Q: The target is a HicB-like antitoxin domain-containing protein from Candidatus Zambryskibacteria, possibly just one domain of it: MAYFGILEFMKARMKINVPVSYFKEDKSFVAYTPALDLSSAGKTLKEAEKNIAEAVSIFMEEILIHGTVDEVLSSLGWKKISKTSQWMPPIFVSHGMLPVTV

The starting design is a 91-residue minibinder: NPLSEERIREILSRVVDYAARGNFEALDRLGRELAADPVAKAQIGALFATAEEREAFDRFLVGEARALGASPEEIEEMLRWLDRFYGLLSN

The two are predicted to dock like this:
């Protein structure tokens, strides 16, 4: 039987989704989510996907254990949805290129 | 027979809903039913074995109750009923 804990229940009930961007770096892949300012890496894209999912899970466990969910997510620009106890990350609107004169 | 993970999630969902909505009689009844079944008592009680787990769950439920419009007084009462619930499941 796989272990089931109260933290896994609480994480599942929050039902969060975060945007993730993936980058190629030399011989590895980097996954980044601006919603939590978290990154991970892997030797393959699939490994980077797995590693960022694990990093997000650990991040959520830490803020649940320490009772800092509201403080941390609000400071990162998340909004609590009224009457649902669910959180929405900052909404991704667009991607663009900014020319810079150096 | 041990409870399945699915059944445990259903029980915990009932705990959250009863507590956060102020249905404390239903919460207490659920706790007494679990306590009367030694296998269920042990399995559910293990989820709240440490103070850290209970405190984290309390804080989670405060957030749930506030989202539903609970007053500070209603939240304080909820926390007292949750303490009773943990006590029913402790060995």
């Amino acid at each position: 039987m796989a272990y089931f804990g109260i933290l896994e229940f609480m994480k599942a009930r929050m039902k969060i989704n975060v945007p993730v961007s993936y980058f190629k770096e030399d011989k590895s892949f980097v996954a980044y989510t601006p919603a939590l300012d978290l990154s991970s890496a892997g030797k393959t894209l699939k490994e980077a996907e797995k590693n960022i999912a694990e990093a997000v899970s650990i991040f959520m466990e830490e803020i649940l254990i320490h009772g800092t969910v509201d403080e941390v997510l609000s400071s990162l620009g998340w909004k609590k949805i009224s009457k649902t106890s669910q959180w929405m990350p900052p909404i991704f609107v667009s991607h663009g290129m900014l020319p810079v004169t150096v | 027979n041990p409870l399945s993970e699915e059944r445990i999630r259903e029980i915990l969902s009932r705990v959250v809903d009863y507590a956060a909505r102020g249905n404390f009689e239903a919460l207490d009844r659920l706790g007494r039913e679990l306590a009367a079944d030694p296998v269920a008592k042990a399995q559910i009680g293990a989820l709240f074995a440490t103070a850290e787990e209970r405190e984290a769950f309390d804080r989670f439920l405060v957030g749930e109750a506030r989202a539903l419009g609970a007053s500070p007084e209603e939240i304080e009462e909820m926390l007292r009923w949750l303490d009773r619930f943990y006590g029913l499941l402790s060995n």

Where do they meet?

A: The binder's helices 1, 3 and 4 gather around the target's Phe4, Ile6, Phe9, Met10 and Arg13, and helix 4 also reaches its Leu64, Ile65 and the loop around Lys83. Every structure and outcome here comes from computation, not from measurement in a lab. Each candidate is compared with the template, the best design so far.

Q: Binder Ala67 only grazes target Lys83, Thr84 and Ser85. Tighter or looser binding after alanine 67 to glutamate?

A: Neither, in the prediction. The glutamate hydrogen-bonds to target Ser82 and the Lys83 backbone, perhaps only replacing bonds to water. The template stands.

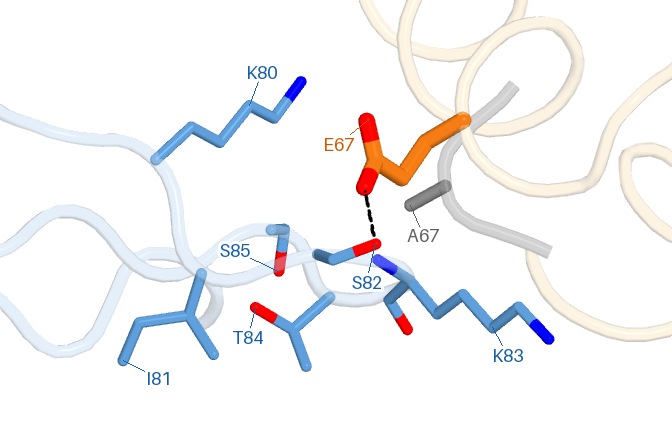
Alanine 67 to glutamate beside target Lys80 to Ser85, with the old side chain gray, the new one orange and target residues blue. Here and below, any dashes link polar atoms that lie close in one sampled model; the description keeps to bonds found in a majority of the models.

Q: Binder Glu5 rests on target Phe4, and binder Leu68 brushes target Lys83. Is glutamate 5 to lysine, with leucine 68 to lysine, deleterious?

A: No, the pair is predicted to be neutral and is not kept. Lys5 lets go of Phe4 and Lys68 still only brushes Lys83, suggesting both positions are peripheral.

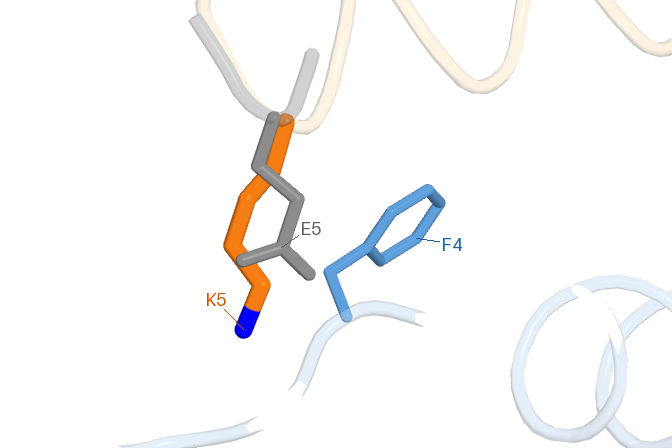
Glutamate 5 to lysine near target Phe4.

Q: Take that lightly touching Leu68 alone. Is the leucine 68 to arginine candidate a stronger binder?

A: No, it is predicted to be weaker, and is dropped. Although binder Arg59 gains contact with target His66, the new arginine comes close to target Arg13. Repulsion is a likely cause, since the lysine made no such approach.

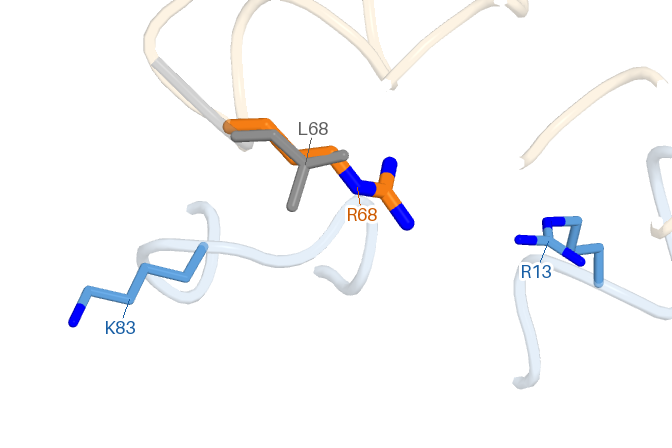
Leucine 68 to arginine with target Arg13 and Lys83.

Q: Binder Glu25, in helix 2, has no lasting target contact. What happens with glutamate 25 to alanine?

A: Predicted binding stays put, as does the template. The alanine is also away from the interface.

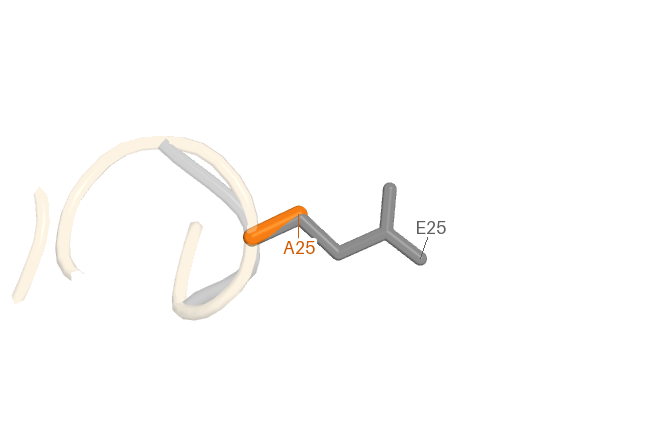
Glutamate 25 to alanine, with no target residue near enough to draw.

Q: Binder Glu53, in helix 4, lies against target Ile6. How does glutamate 53 to isoleucine change affinity?

A: It is predicted to raise it, and this becomes the template. Ile53 meets both Ile6 and Leu7 of the target. Binder Ala56 gains target Ile65, and binder Leu47 shifts from target Gly5 to Ile6. A hydrocarbon side chain probably suits this greasy patch better than a charge that prefers water.

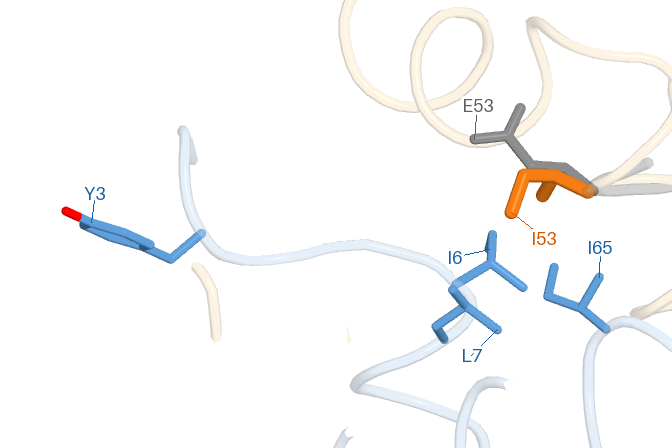
Glutamate 53 to isoleucine among target Tyr3, Ile6, Leu7 and Ile65.

Q: Binder Glu52 and Ala56 both touch target Ile65. Tighter or looser after glutamate 52 to alanine plus alanine 56 to tyrosine?

A: Looser, as modelled, so both are discarded. Tyr56 keeps Ile65, but Ala52 loses it and binder Ile53 loses target Leu7, though binder Leu68 gains target Lys83. The ring may crowd the patch, but neither substitution can be blamed alone.

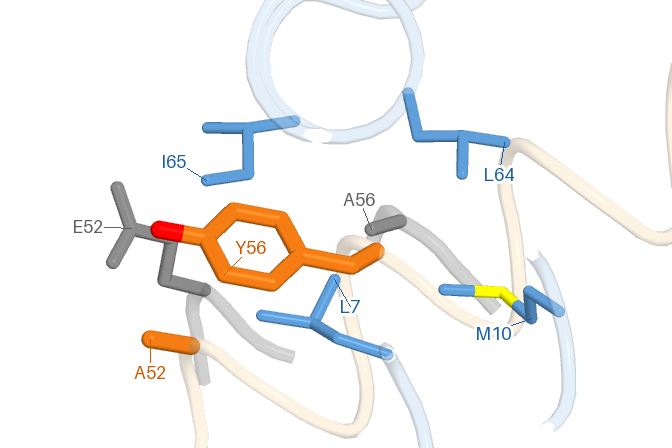
Alanine 56 to tyrosine and glutamate 52 to alanine near target Leu7, Met10, Leu64 and Ile65.

Q: Binder Ser13, in helix 1, skims target Phe9 and Arg13. Is serine 13 to alanine deleterious?

A: No, it is computed to be neutral. Ala13 settles against Phe9, apparently too small a gain to matter, and serine stays.

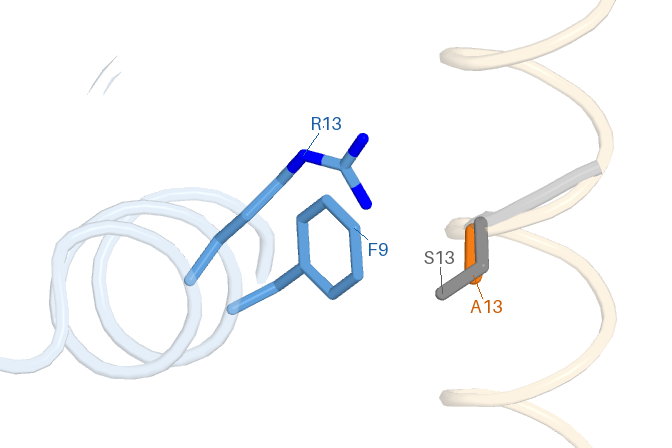
Serine 13 to alanine beside target Phe9 and Arg13.

Q: Binder Leu47, in helix 3, touches target Ile6. Is the leucine 47 to isoleucine candidate stronger?

A: No, it is predicted to be weaker, and leucine stays. Ile47 adds target Phe4 and binder Arg9 gains target Phe9, but binder Leu12 and Phe48 lose target Ile6, and binder Ile53 loses target Leu7. Branching next to the backbone may unsettle the surrounding packing.

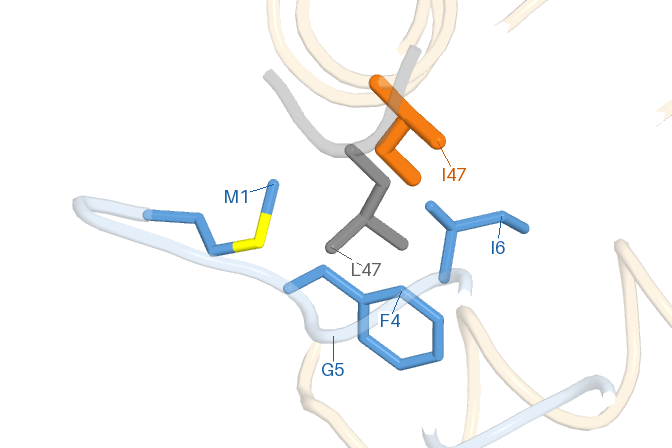
Leucine 47 to isoleucine near target Phe4, Gly5 and Ile6.

Q: Binder Ser13 still skims target Phe9 and Arg13, and binder Ala67 grazes target Lys83 and Thr84. What happens with serine 13 to aspartate plus alanine 67 to glutamate?

A: Predicted binding increases, and both enter the template. Asp13 touches Phe9 and forms a salt bridge with Arg13. Glu67 lies against target Lys80 and Lys83, hydrogen-bonding to the latter's backbone. Binder Arg9 and Leu68 also gain contacts. Acids plausibly complement these basic residues. Glu67 alone was neutral on the earlier template, which hints at Asp13, but the aspartate is not isolated.

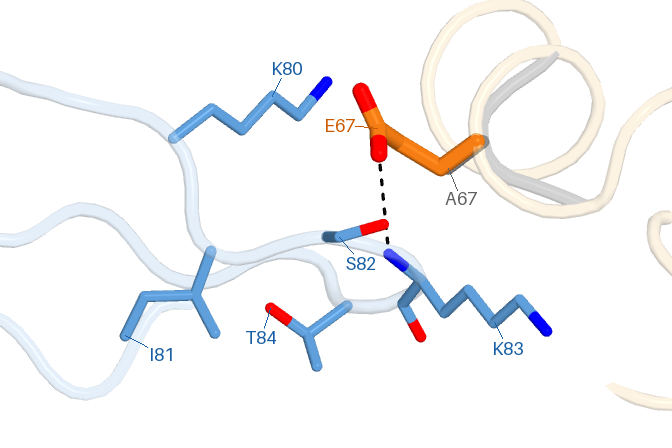
Alanine 67 to glutamate beside target Lys80 to Thr84.

Q: Binder Glu5 rests on target Phe4. How does glutamate 5 to aspartate change affinity?

A: The prediction leaves it unchanged. The shorter acid still reaches Phe4, and the template keeps glutamate.

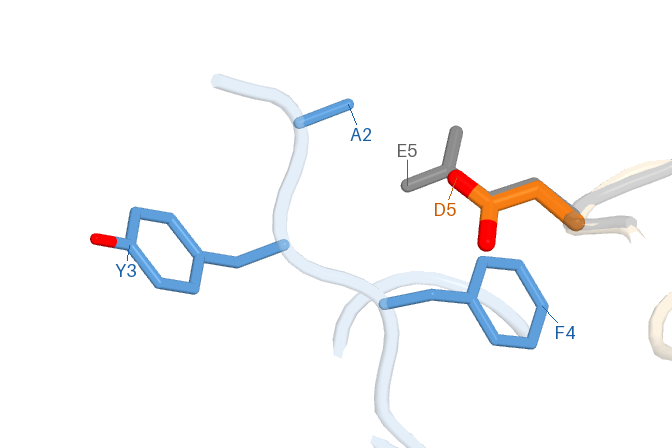
Glutamate 5 to aspartate near target Ala2, Tyr3 and Phe4.

Q: Binder Leu61, in helix 4, makes no stable target contact. Tighter or looser after leucine 61 to valine?

A: Tighter, by prediction, so Val61 joins the template. It makes no stable contact either, so the contacts do not explain the gain.

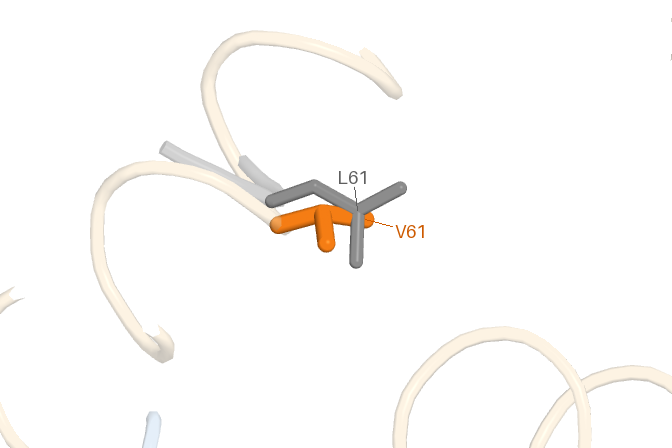
Leucine 61 to valine, with no target residue near enough to draw.

Q: Binder Phe57 sits against target Ile6, Phe9 and Met10. Is phenylalanine 57 to lysine deleterious?

A: Yes, it is predicted to be, and is set aside. Lys57 retains only Ile6. A flexible, charged chain probably cannot replace a broad ring in this nonpolar hollow.

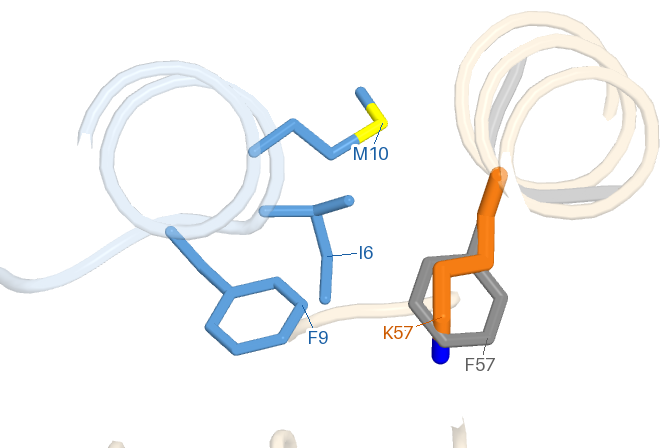
Phenylalanine 57 to lysine with target Ile6, Phe9 and Met10.

Q: Binder Leu68 now leans on target Lys83. Is the leucine 68 to phenylalanine candidate stronger?

A: No, it is expected to bind about as well, and leucine stays. The ring keeps Lys83, while binder Gly63 gains a backbone hydrogen bond to target Lys80 and binder Glu64 touches target Thr84. Extra contacts with this loop seem to count for little.

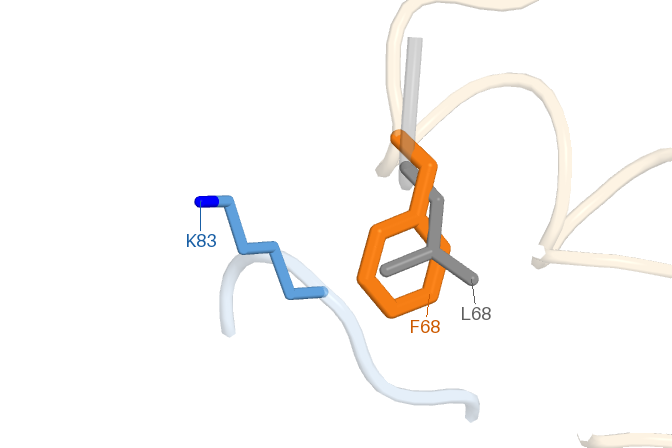
Leucine 68 to phenylalanine beside target Lys83.

Q: Back to binder Leu47, on target Ile6. What happens with leucine 47 to glycine?

A: Predicted binding holds steady, so the template is unchanged. Gly47 hardly reaches target Tyr3 and Ile6, but binder Ala46 picks up Tyr3 and binder Glu64 gains target Thr84. Unlike isoleucine, glycine costs its neighbours no contacts, so an ill-fitting side chain here may matter more than a missing one.

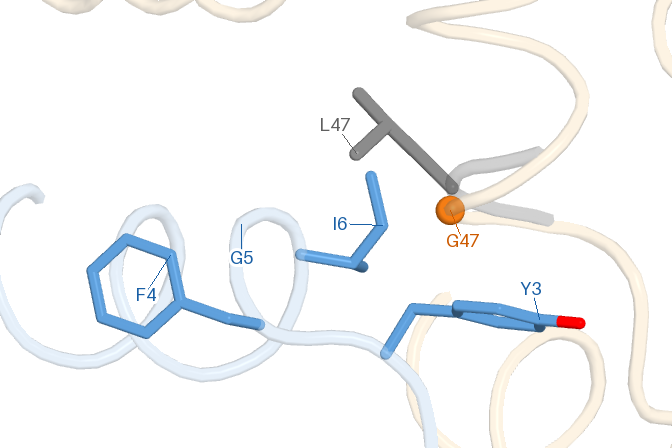
Leucine 47 to glycine near target Tyr3, Phe4, Gly5 and Ile6.

Q: Binder Phe57 covers target Ile6, Phe9 and Met10, and binder Phe60 covers target Met10, Arg13, Met14, Leu64 and Ser85. How does phenylalanine 57 to arginine, with phenylalanine 60 to tyrosine, change affinity?

A: It is predicted to lower it greatly, and both are dropped. No reliable bound arrangement emerges, so new contacts cannot be read. A charge at 57 is suspect, given the lysine result, but the tyrosine's share is unknown.

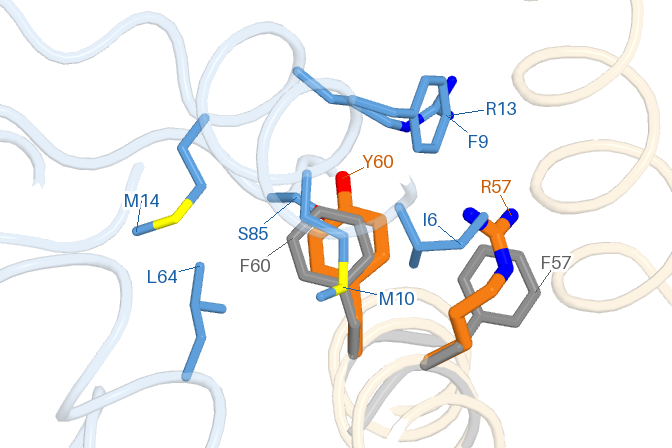
Phenylalanine 60 to tyrosine and phenylalanine 57 to arginine, laid onto the earlier design's pose, near target Ile6, Phe9, Met10, Arg13 and Leu64.

Q: Binder Leu12, in helix 1, contacts target Ile6 and Phe9. Tighter or looser after leucine 12 to tyrosine?

A: Looser, as computed, and leucine stays. Tyr12 adds target Met10, and binder Ile8 and Leu47 gain target Phe9. However, binder Asp13 and Val16 lose Phe9, and Ile8 leaves target Phe4. The larger ring seems to disrupt the fit of helix 1.

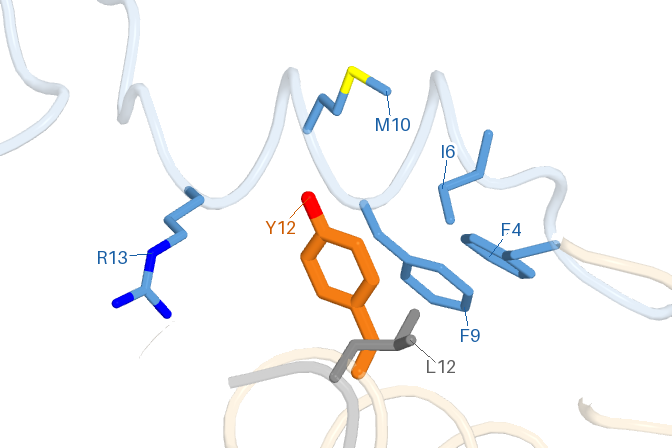
Leucine 12 to tyrosine among target Phe4, Ile6, Phe9, Met10 and Arg13.

Q: Binder Phe60 spans the target's surface from Met10 and Arg13 to Leu64. Is phenylalanine 60 to threonine deleterious?

A: Yes, according to the prediction, so it is not kept. Thr60 scarcely reaches Met10. Binder Ala56 picks up that methionine, but probably cannot make up for the missing ring.

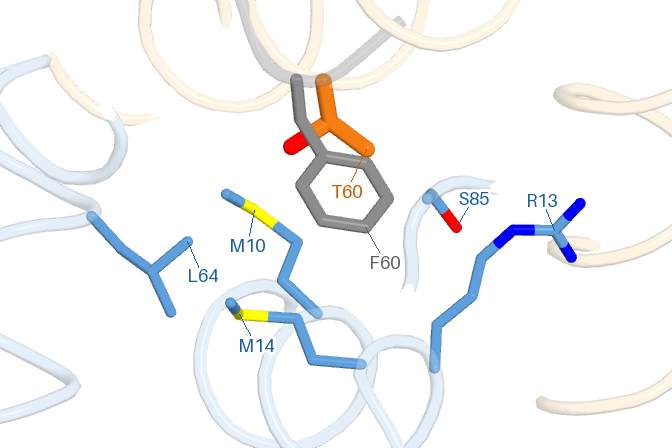
Phenylalanine 60 to threonine with target Met10, Arg13, Met14, Leu64 and Ser85.

Q: Binder Glu67 touches target Lys80 and hydrogen-bonds to the target's Lys83 backbone. Is the glutamate 67 to proline candidate stronger?

A: No, predicted binding is about the same, and glutamate stays. Pro67 rests on target Lys83 and Thr84 without the hydrogen bond, suggesting that bond is dispensable.

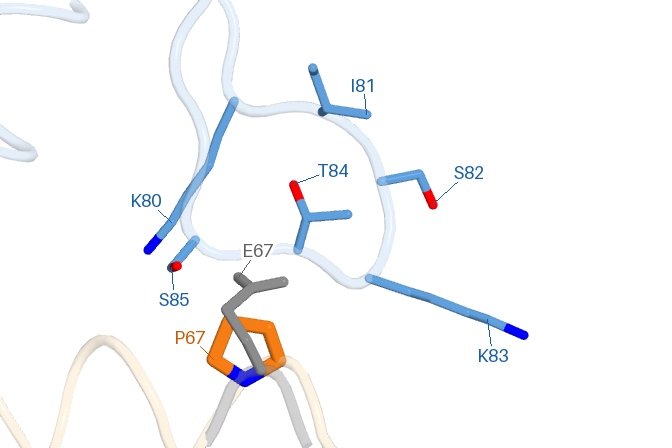
Glutamate 67 to proline beside target Lys80 to Ser85.

Q: Which design is best overall?

A: The one carrying serine 13 to aspartate, glutamate 53 to isoleucine, leucine 61 to valine and alanine 67 to glutamate. It is predicted to bind far better than the start, with a confidently modelled interface: NPLSEERIREILDRVVDYAARGNFEALDRLGRELAADPVAKAQIGALFATAEIREAFDRFVVGEARELGASPEEIEEMLRWLDRFYGLLSN

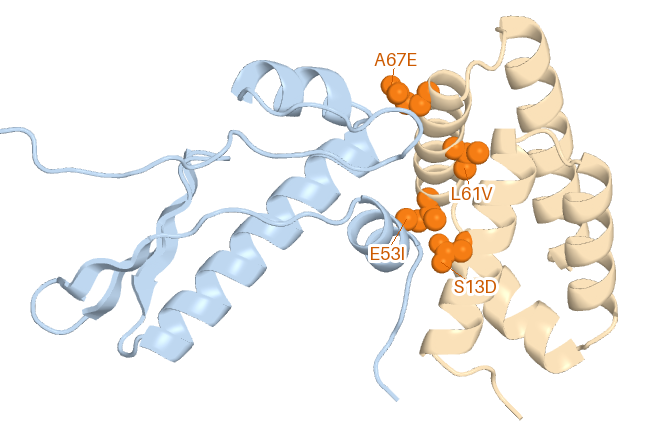
The whole final complex, with the target pale blue, the binder pale orange and side chains that differ from the start as orange spheres.

Q: So what does this target want from a binder?

A: The predictions favor a well-fitted nonpolar centre. That means binder Phe57 over target Ile6, Phe9 and Met10, binder Phe60 between target Met10 and Leu64, binder Ile53 on target Ile6 and Leu7, and a leucine-sized residue at binder position 12. They also favor acids around target Arg13, which pairs with binder Asp13, Asp17 and Glu64. Binder Val61 is preferred to leucine for reasons unclear, while binder positions 5, 25 and 67 tolerate the substitutions tried.

They disfavor, on the binder, positive charge at 57, a small residue at 60, tyrosine at 12, isoleucine at 47, the pairing of Ala52 with Tyr56, and an arginine at 68 that approaches target Arg13.